Changing a nanobody against a Lacticaseibacillus helix-turn-helix protein

Target, an HTH cro/C1-type domain-containing protein from Lacticaseibacillus: MARNPETPQDRENKAIIKQRLNRLLLANHTTQAKLSDDTHIPRSTLTGYFKGTTTPNATNVAKLASFFGVNKGAIDPRYVQTGTTAVDLADDQPAVQYQGQPLSRAELQLVRRVLEKARQ

Starting nanobody: QVQLVESGGGLVQAGGSLRLSCAASGFTFSVLQFHWYRQAPGKEREWVAAIGRNKGFIHYADSVKGRFTISRDNAKNTVYLQMNSLKPEDTAVYYCNVKQWRDSGRIYDYWGQGTQVTVSS

In silico complex, binder last:
């Protein structure tokens, strides 16, 4: 029997968390085994996060964030707070508007080029 | 402006000790992670040790484990590397590194200028 398809948001969240956890593991020169031992998250559960097949629950997001010494939002985009933090226009999808409308990718690239030129 | 300034390098005999320091300035928020890397001539840059804001996160490369001790002073925003029982293969330029992980998924990666450590036989 075919399983119900995941939503586009489900796929995006899994991919982002997978990417961020793998980058954290590499940059911190540690292993999933050590992460499992220190956080008490089972190895099989971590495998799902690192392969992008499952997303962590709130308890496990907190454990992972504590282990790496980062904010939850650095791991899981569901924990990013909007409107209270400076927006970095160099980010892939900055939350910015002009005259009540989000910038298109092309508009953002144009703005970035102007800023880069001005900073020469 | 963000700056990382290493100090404490020098020439030392095998079996000796050195203590490296790295003072971080210009950050508008708490430094999350300090790393030490080293690079010998003709070799790739090699990771040595890391310390997180959380005192429980301390990590060493196998080649230095038991001989090197990383520590930090959060009030001074400074990381230290105590290097004991030095060997000629420890000869390298040692770099301080700060990694700042943003909620947007962006990583800011800051490097010092390096300090030379030379261990003679």
């Amino acid at each position: 029997m075919a399983r119900n398809p995941e939503t586009p948001q489900d796929r995006e969240n899994k991919a982002i968390i997978k990417q961020r956890l793998n980058r954290l593991l590499l940059a911190n020169h540690t292993t999933q085994a050590k992460l499992s031992d220190d956080t008490h998250i089972p190895r099989s559960t971590l495998t799902g996060y690192f392969k992008g097949t499952t997303t962590p629950n709130a308890t496990n997001v907190a454990k992972l964030a504590s282990f790496f010494g980062v904010n939850k939002g650095a791991i899981d985009p569901r924990y990013v707070q909007t409107g209270t933090t400076a927006v970095d226009l160099a980010d892939d999808q900055p939350a910015v508007q002009y005259q009540g409308q989000p910038l298109s990718r092309a508009e953002l690239q144009l703005v970035r080029r102007v800023l880069e030129k001005a900073r020469q | 402006q963000v700056q990382l300034v290493e100090s404490g390098g020098g020439l030392v005999q095998a079996g000796g000790s050195l203590r490296l320091s790295c003072a971080a300035s210009g950050f508008t928020f708490s430094v999350l992670q300090f790393h030490w890397y080293r690079q010998a001539p003709g070799k790739e840059r090699e990771w040595v040790a890391a310390i997180g804001r959380n005192k429980g996160f301390i990590h060493y490369a196998d080649s230095v484990k038991g001989r090197f001790t990383i520590s930090r002073d959060n009030a001074k925003n400074t990381v230290y590397l105590q290097m004991n029982s030095l060997k000629p293969e420890d000869t390298a330029v040692y770099y301080c590194n700060v990694k700042q992980w943003r909620d947007s998924g962006r990583i800011y990666d800051y490097w010092g200028q390096g300090t030379q450590v030379t261990v003679s036989s």

The target site includes helical stretches around Arg20 to Asn28 and Ala65 to Phe68, with loop residues such as His29, Val70, Asp88 and Asp91. Both chains are numbered sequentially, without an antibody scheme. Nothing was tested in a laboratory: all structures and effects on binding are computed. Each design alters the template, the best nanobody so far. Changed residues always belong to the nanobody, and the partners they touch belong to the target.

What does p.Asn54Glu/p.Gly105Arg/p.Arg106Tyr do? Asn54 in CDR2 grazes Ser66. In CDR3, the Gly105 backbone hydrogen-bonds to Arg23, while Arg106 bonds to the Ala90 backbone and rests on Asp91.

Prediction: The design binds more weakly, by the model. The pose shifts, Glu54 has no lasting partner, and Arg105 and Tyr106 only brush Arg23. Nanobody Asp103 also loses its bond to Arg20. A positive charge beside the target's arginines may be unwelcome.

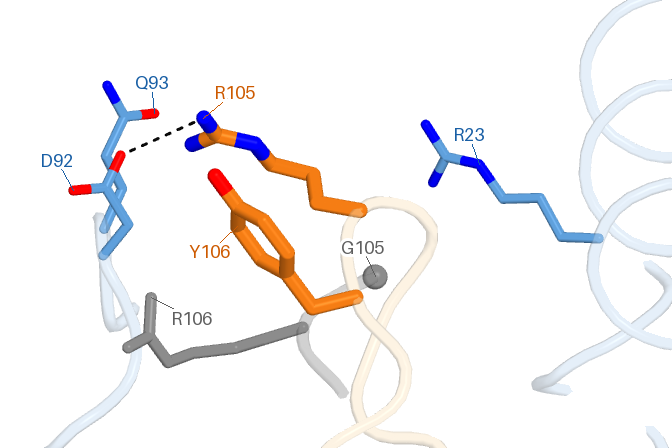
The changes p.Arg106Tyr/p.Gly105Arg near target Arg23, Asp92 and Gln93, with the old binder laid onto the new pose, old side chains gray, new ones orange and target residues blue. Dashes in these pictures mark polar contacts in a single prediction; the text counts only contacts that most of the models share.

How does p.Arg53Pro/p.Phe57Ser/p.Tyr108Pro fare? In CDR2, Arg53 skims Gly69 and Phe57 lies against Asn28 and Phe67. Tyr108 in CDR3 rests on Asp88 and hydrogen-bonds to it.

Prediction: The effect is negative, and the model finds no reliable pose. Serine cannot replace a ring's packing surface, and the prolines may distort their loops.

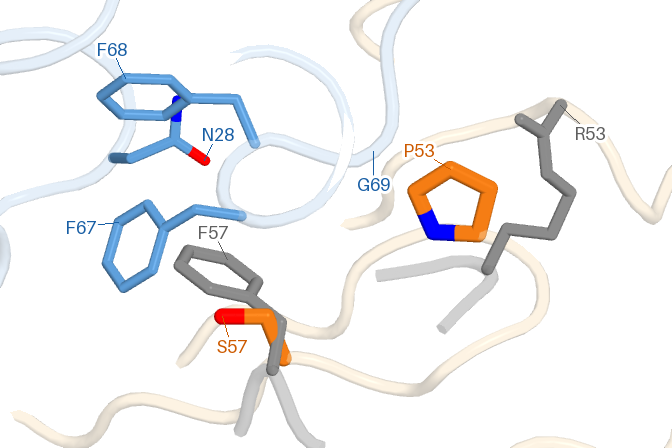
The changes p.Phe57Ser/p.Arg53Pro laid onto the earlier pose, near target Asn28, Phe67 and Gly69.

What follows from p.Leu32His/p.Gln33Asn/p.Phe57Trp? In CDR1, Leu32 touches Val70, and Gln33 hydrogen-bonds to Asn28 and the Phe68 backbone. Phe57 covers Asn28 and Phe67.

Prediction: This design is more likely to bind, by the model, and becomes the template. His32 has no stable contact, Asn33 bonds to the backbones of Phe67 and Phe68, and Trp57 keeps the old ring's partners. The shorter amide may fit the end of that target helix better.

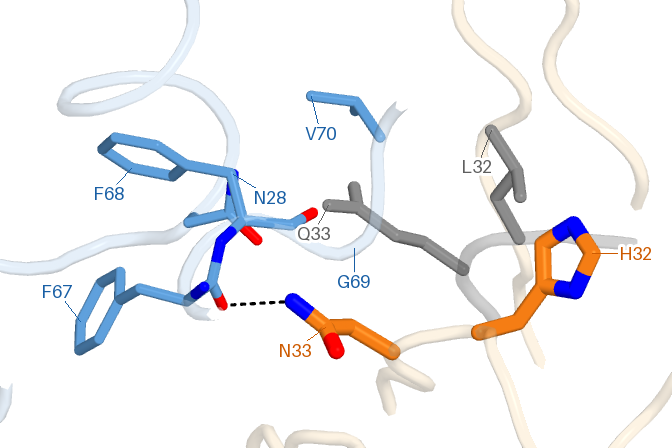
The changes p.Gln33Asn/p.Leu32His beside target Asn28, Phe67, Phe68 and Val70.

What about p.Asn33Ser/p.His35Arg/p.Arg102Ile? Asn33 holds the Phe67 and Phe68 backbones, its CDR1 neighbor His35 leans on Asn28, and Arg102 in CDR3 grazes Ala74.

Prediction: The design is far less likely to bind, by the model, and has no trustworthy pose. Serine may be too short to reach the target backbone, and arginine too long for the space by Asn28.

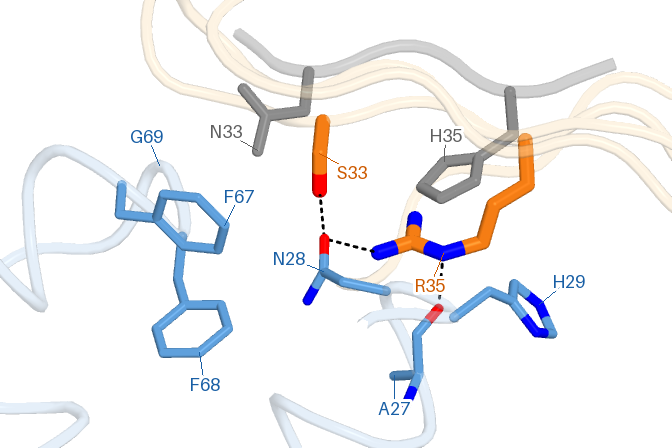
The changes p.Asn33Ser/p.His35Arg near target Asn28, His29, Phe67 and Phe68.

Where does p.Asn54Gly/p.Gly105Leu/p.Arg106Tyr lead? In this template Asn54 hydrogen-bonds to the side chain and backbone of Ser66, the Gly105 backbone bonds to Arg23, and Arg106 has no regular partner.

Prediction: The modelled effect is negative. Leu105 keeps the backbone bond and Tyr106 brushes Arg23, but Gly54 lets go of Ser66. The pose moves, and nanobody Trp101 leaves Arg23 and Ala27. Losing the Ser66 bonds or crowding the CDR3 turn could be responsible.

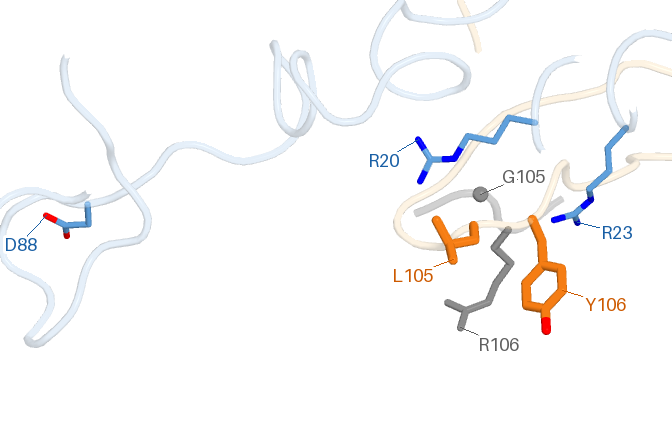
The changes p.Gly105Leu/p.Arg106Tyr near target Arg20, Arg23 and Asp88.

What happens with p.Ser104Arg/p.Gly105His/p.Ile107Thr? All are in CDR3, where the backbones of Ser104 and Gly105 bond to Arg20 and Arg23 respectively, and Ile107 lies against Arg23.

Prediction: Binding is expected to be much weaker, and no dependable pose emerges. Larger side chains, one of them positive, probably suit this arginine-lined surface poorly.

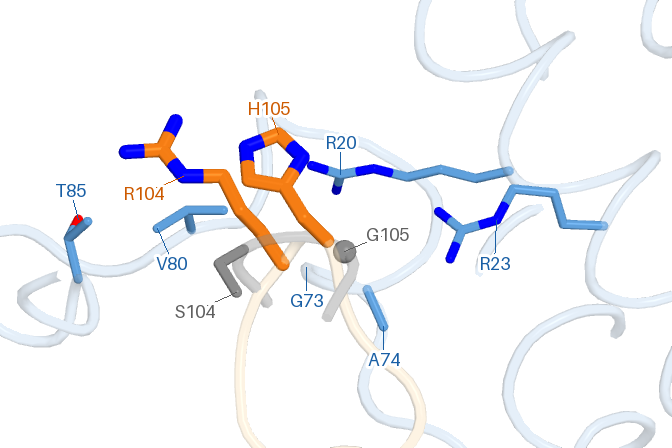
The changes p.Ser104Arg/p.Gly105His laid onto the earlier pose, near target Arg20 and Arg23.

How does p.Asn33Gln/p.Ser104Asn compare? Asn33 bonds to the Phe67 and Phe68 backbones, and the Ser104 backbone bonds to Arg20.

Prediction: The computed effect is strongly negative. Gln33 trades Phe67 for Asn28, as in the starting design, and Asn104 bonds to Asp91 instead of Arg20. Either exchange might matter, though the contacts hardly explain so large a drop.

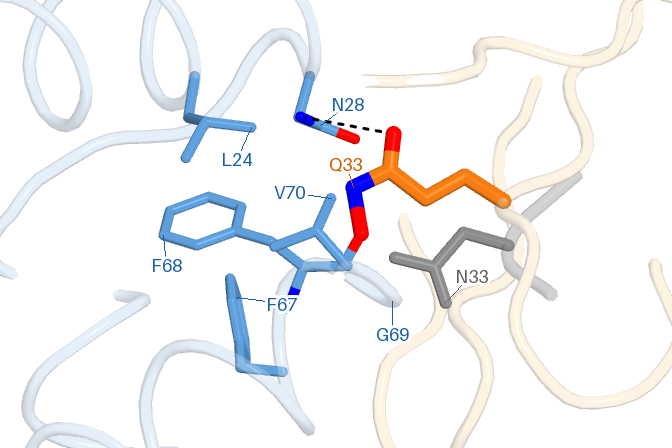
The change p.Asn33Gln beside target Asn28, Phe67 and Phe68.

What comes of p.Val31Asn/p.Ile107Glu? Val31 in CDR1 just reaches Gly69, and Ile107 rests on Arg23.

Prediction: The design is expected to bind more tightly and is the new template. Asn31 still skims Gly69, and Glu107 lightly touches Arg23 and Ala27. Nanobody Arg53 settles on Ser66, while Trp57 leaves Asn28. A negative charge near Arg23 plausibly helps, although no salt bridge shows in this pose.

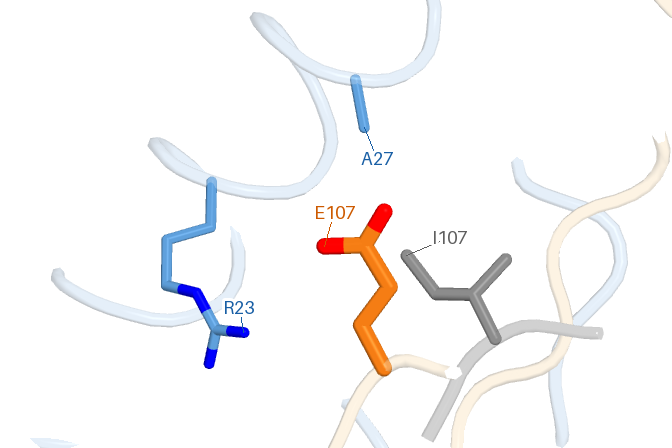
The change p.Ile107Glu near target Arg23 and Ala27.

What is the effect of p.Arg53Pro/p.Arg102Asn/p.Asp103Met? Arg53 rests on Ser66, and Arg102 now forms a salt bridge with Asp88. Asp103 in CDR3 lies against Gly73 and Val80, bonds to the Ala74 backbone, and holds Arg20 through its own backbone.

Prediction: By the model, it is much less likely to bind. Pro53 makes only glancing contacts, Asn102 bonds to Asp88 and Asp91, and Met103 gives up all the aspartate's partners for Thr85. This suggests the loop tip has lost an anchor.

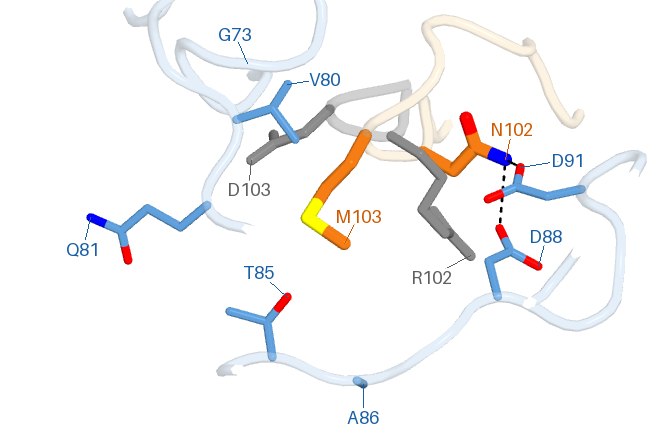
The changes p.Asp103Met/p.Arg102Asn near target Val80, Thr85, Asp88 and Asp91.

What does p.Trp101Tyr/p.Tyr108Lys bring? Trp101 in CDR3 covers Arg23, Leu24, Ala27 and Val70. Tyr108 rests on Asp88 and bonds to it and Asp91.

Prediction: The design is modelled as binding far more weakly. Tyr101 keeps Leu24 and Val70 and bonds to Asn28, but loses Arg23 and Ala27. Lys108 finds no lasting partner, and nanobody Asp103 releases Ala74. A hydroxyl may sit badly in this largely nonpolar patch, though the lysine could also be at fault.

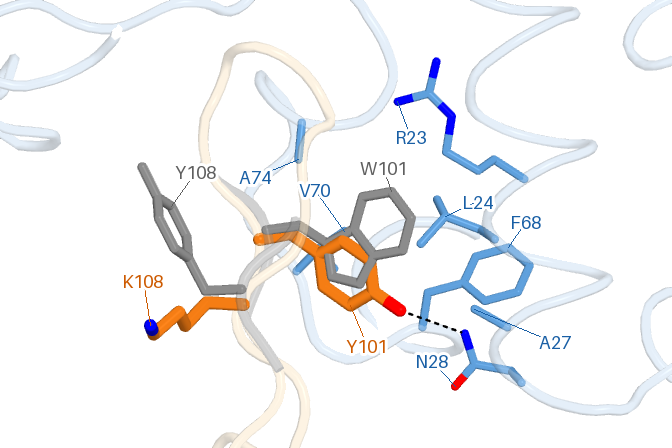
The changes p.Trp101Tyr/p.Tyr108Lys, with target Leu24, Ala27, Asn28 and Val70.

How does p.Trp57Phe/p.Arg106Leu/p.Tyr108Leu turn out? Trp57 lies on Phe67 and bonds to its backbone, Arg106 forms salt bridges with Asp91 and Asp92, and Tyr108 bonds to Asp88 and Asp91.

Prediction: The computed effect is about neutral, and the template stays. Phe57 touches Asn28 and Phe67, Leu106 meets Ala90, and Leu108 has no steady partner. The lost bonds to the acidic loop seem dispensable, or are offset as nanobody His59 bonds to the Asn28 and His29 backbones.

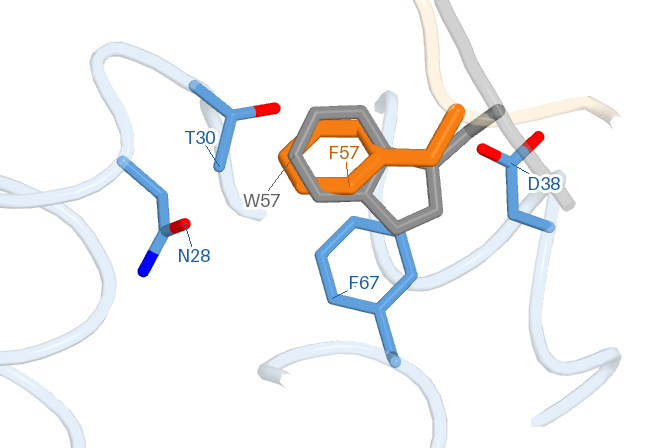
The change p.Trp57Phe near target Asn28, Thr30 and Phe67.

And p.Trp57Phe/p.Arg106Leu/p.Tyr108Pro? Again Trp57 starts on Phe67, with Arg106 and Tyr108 on the acidic loop.

Prediction: The modelled effect is sharply negative. Phe57 touches Asn28, Thr30 and Phe67, Leu106 grazes Arg23, Pro108 has no stable contact, and nanobody Trp101 loses Ala27. Only position 108 differs from the previous design, so proline accounts for the drop, probably by constraining the CDR3 backbone.

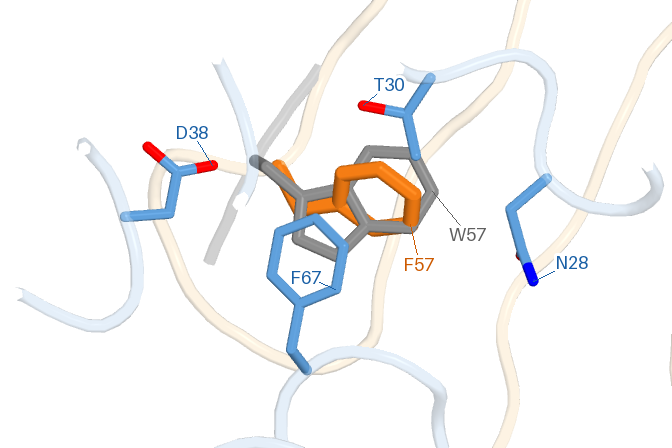
The change p.Trp57Phe near target Asn28, Thr30 and Phe67, with the old binder laid onto the new pose.

What results from p.Ser104His/p.Gly105Asn/p.Tyr108Lys? The Ser104 and Gly105 backbones hold Arg20 and Arg23, and Tyr108 bonds to Asp88 and Asp91.

Prediction: The model makes this design far less likely to bind. His104 leans on Arg20, Asn105 brushes it, and Lys108 forms a salt bridge with Asp88. Both backbone bonds vanish, however, and nanobody Asp103 loses Arg20, Gly73 and Ala74. Added bulk in the turn may unseat it.

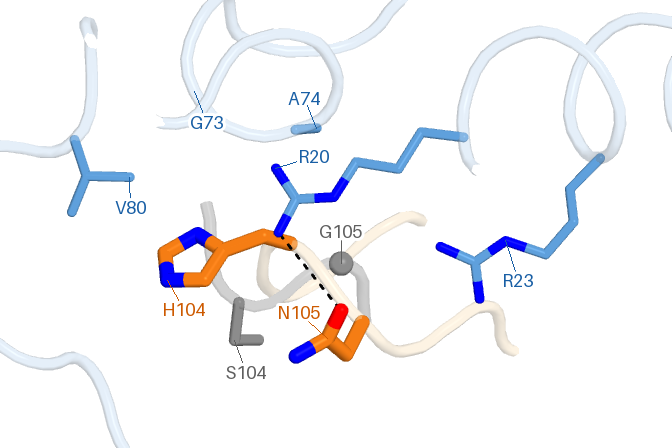
The changes p.Ser104His/p.Gly105Asn near target Arg20, Arg23, Gly73 and Ala74.

How about p.Asn31Leu/p.Asp103Asn/p.Ser104Leu? Asn31 skims Gly69, Asp103 engages Arg20, Gly73, Ala74 and Val80, and the Ser104 backbone bonds to Arg20.

Prediction: Much weaker binding is expected. Leu31 still skims Gly69, Asn103 moves to Thr85, and Leu104 only grazes Arg20 and Asp91. Asparagine is nearly aspartate's size, so the charge may matter, unless the neighboring leucine displaces it.

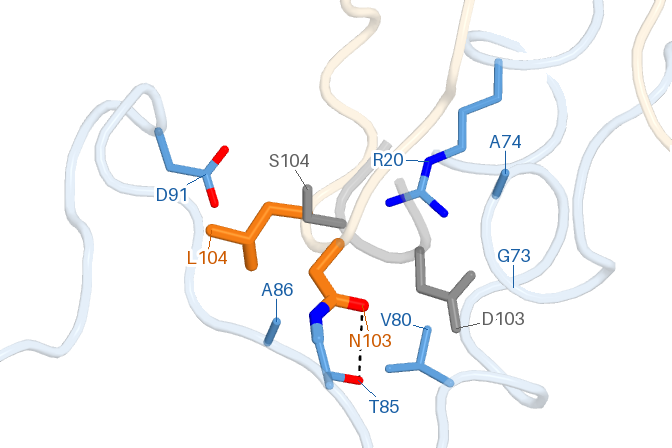
The changes p.Asp103Asn/p.Ser104Leu near target Arg20, Val80, Thr85 and Asp91.

What does p.Lys99Ile/p.Trp101Phe/p.Ser104Thr do? Lys99 in CDR3 rests on Ala27, Trp101 covers Arg23, Leu24, Ala27 and Val70, and the Ser104 backbone bonds to Arg20.

Prediction: The modelled effect is positive, and this becomes the template. Phe101 keeps Leu24, Ala27 and Val70. Ile99 lightly touches Arg23 and Ala27, and Thr104 merely brushes Arg20. Nanobody Trp57 regains Asn28, and Glu107 now lies against Arg23. A smaller nonpolar ring and the removal of a positive charge may both help Glu107 approach.

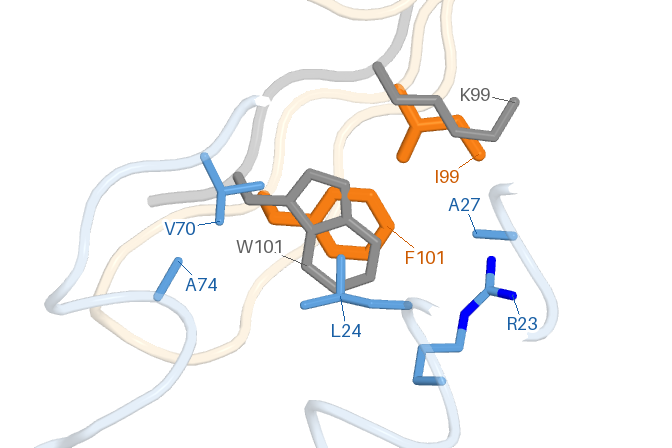
The changes p.Trp101Phe/p.Lys99Ile beside target Arg23, Leu24, Ala27 and Val70.

What happens with p.Arg102Tyr/p.Tyr108Ala? In this template Arg102 grazes Ala74, and Tyr108 rests on Asp88 and bonds to it.

Prediction: Computed binding is essentially unchanged, and the template stays. Tyr102 also grazes Ala74, while Ala108 has no regular partner, again suggesting that the Asp88 contact is optional.

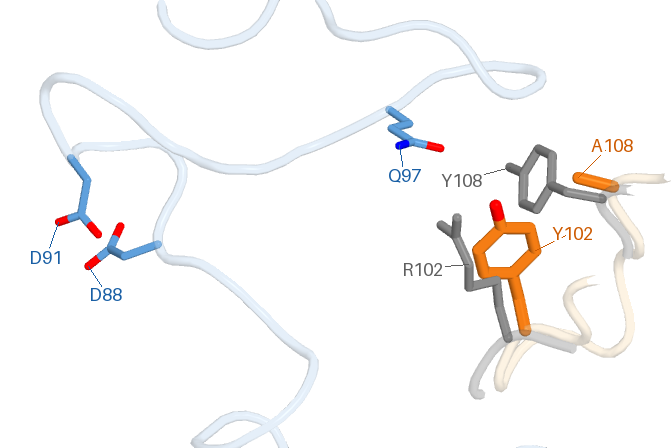
The changes p.Arg102Tyr/p.Tyr108Ala near target Asp88, Asp91 and Gln97.

The best design carries p.Val31Asn/p.Leu32His/p.Gln33Asn/p.Phe57Trp/p.Lys99Ile/p.Trp101Phe/p.Ser104Thr/p.Ile107Glu. It is predicted to bind far more tightly than the start, with a confidently modelled interface.

Its sequence: QVQLVESGGGLVQAGGSLRLSCAASGFTFSNHNFHWYRQAPGKEREWVAAIGRNKGWIHYADSVKGRFTISRDNAKNTVYLQMNSLKPEDTAVYYCNVIQFRDTGREYDYWGQGTQVTVSS

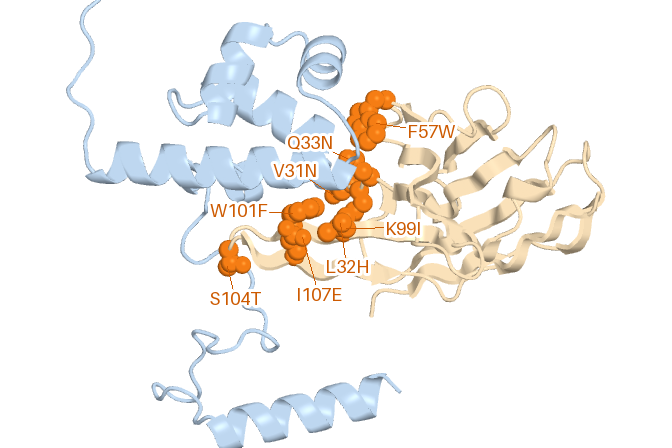
The whole final complex, with the target pale blue, the nanobody pale orange and side chains that differ from the start as orange spheres.

What does this target want from a binder? Most changes came in groups, so individual preferences are inferred. The predictions favor asparagine at nanobody position 33, bonding to target Asn28 and the Phe67 and Phe68 backbones, and an aromatic ring at 57 against Asn28 and Phe67. Unchanged nanobody His35 meets target Asn28, and framework Tyr37 and Trp47 meet target His29.

In CDR3, they favor a nonpolar ring at 101 over target Leu24, Ala27 and Val70, and aspartate at 103 by Arg20, Gly73 and Val80. They also favor serine or threonine at 104, glycine at 105, and glutamate at 107, which ends up in a salt bridge with target Arg23. Contacts from 106 and 108 to the target's acidic loop look negotiable. Proline at 108 is the clearest thing to avoid, and every design that replaces Asn33 or Asp103, puts bulk at 104 or 105, or has lysine at 108 is predicted to bind more weakly.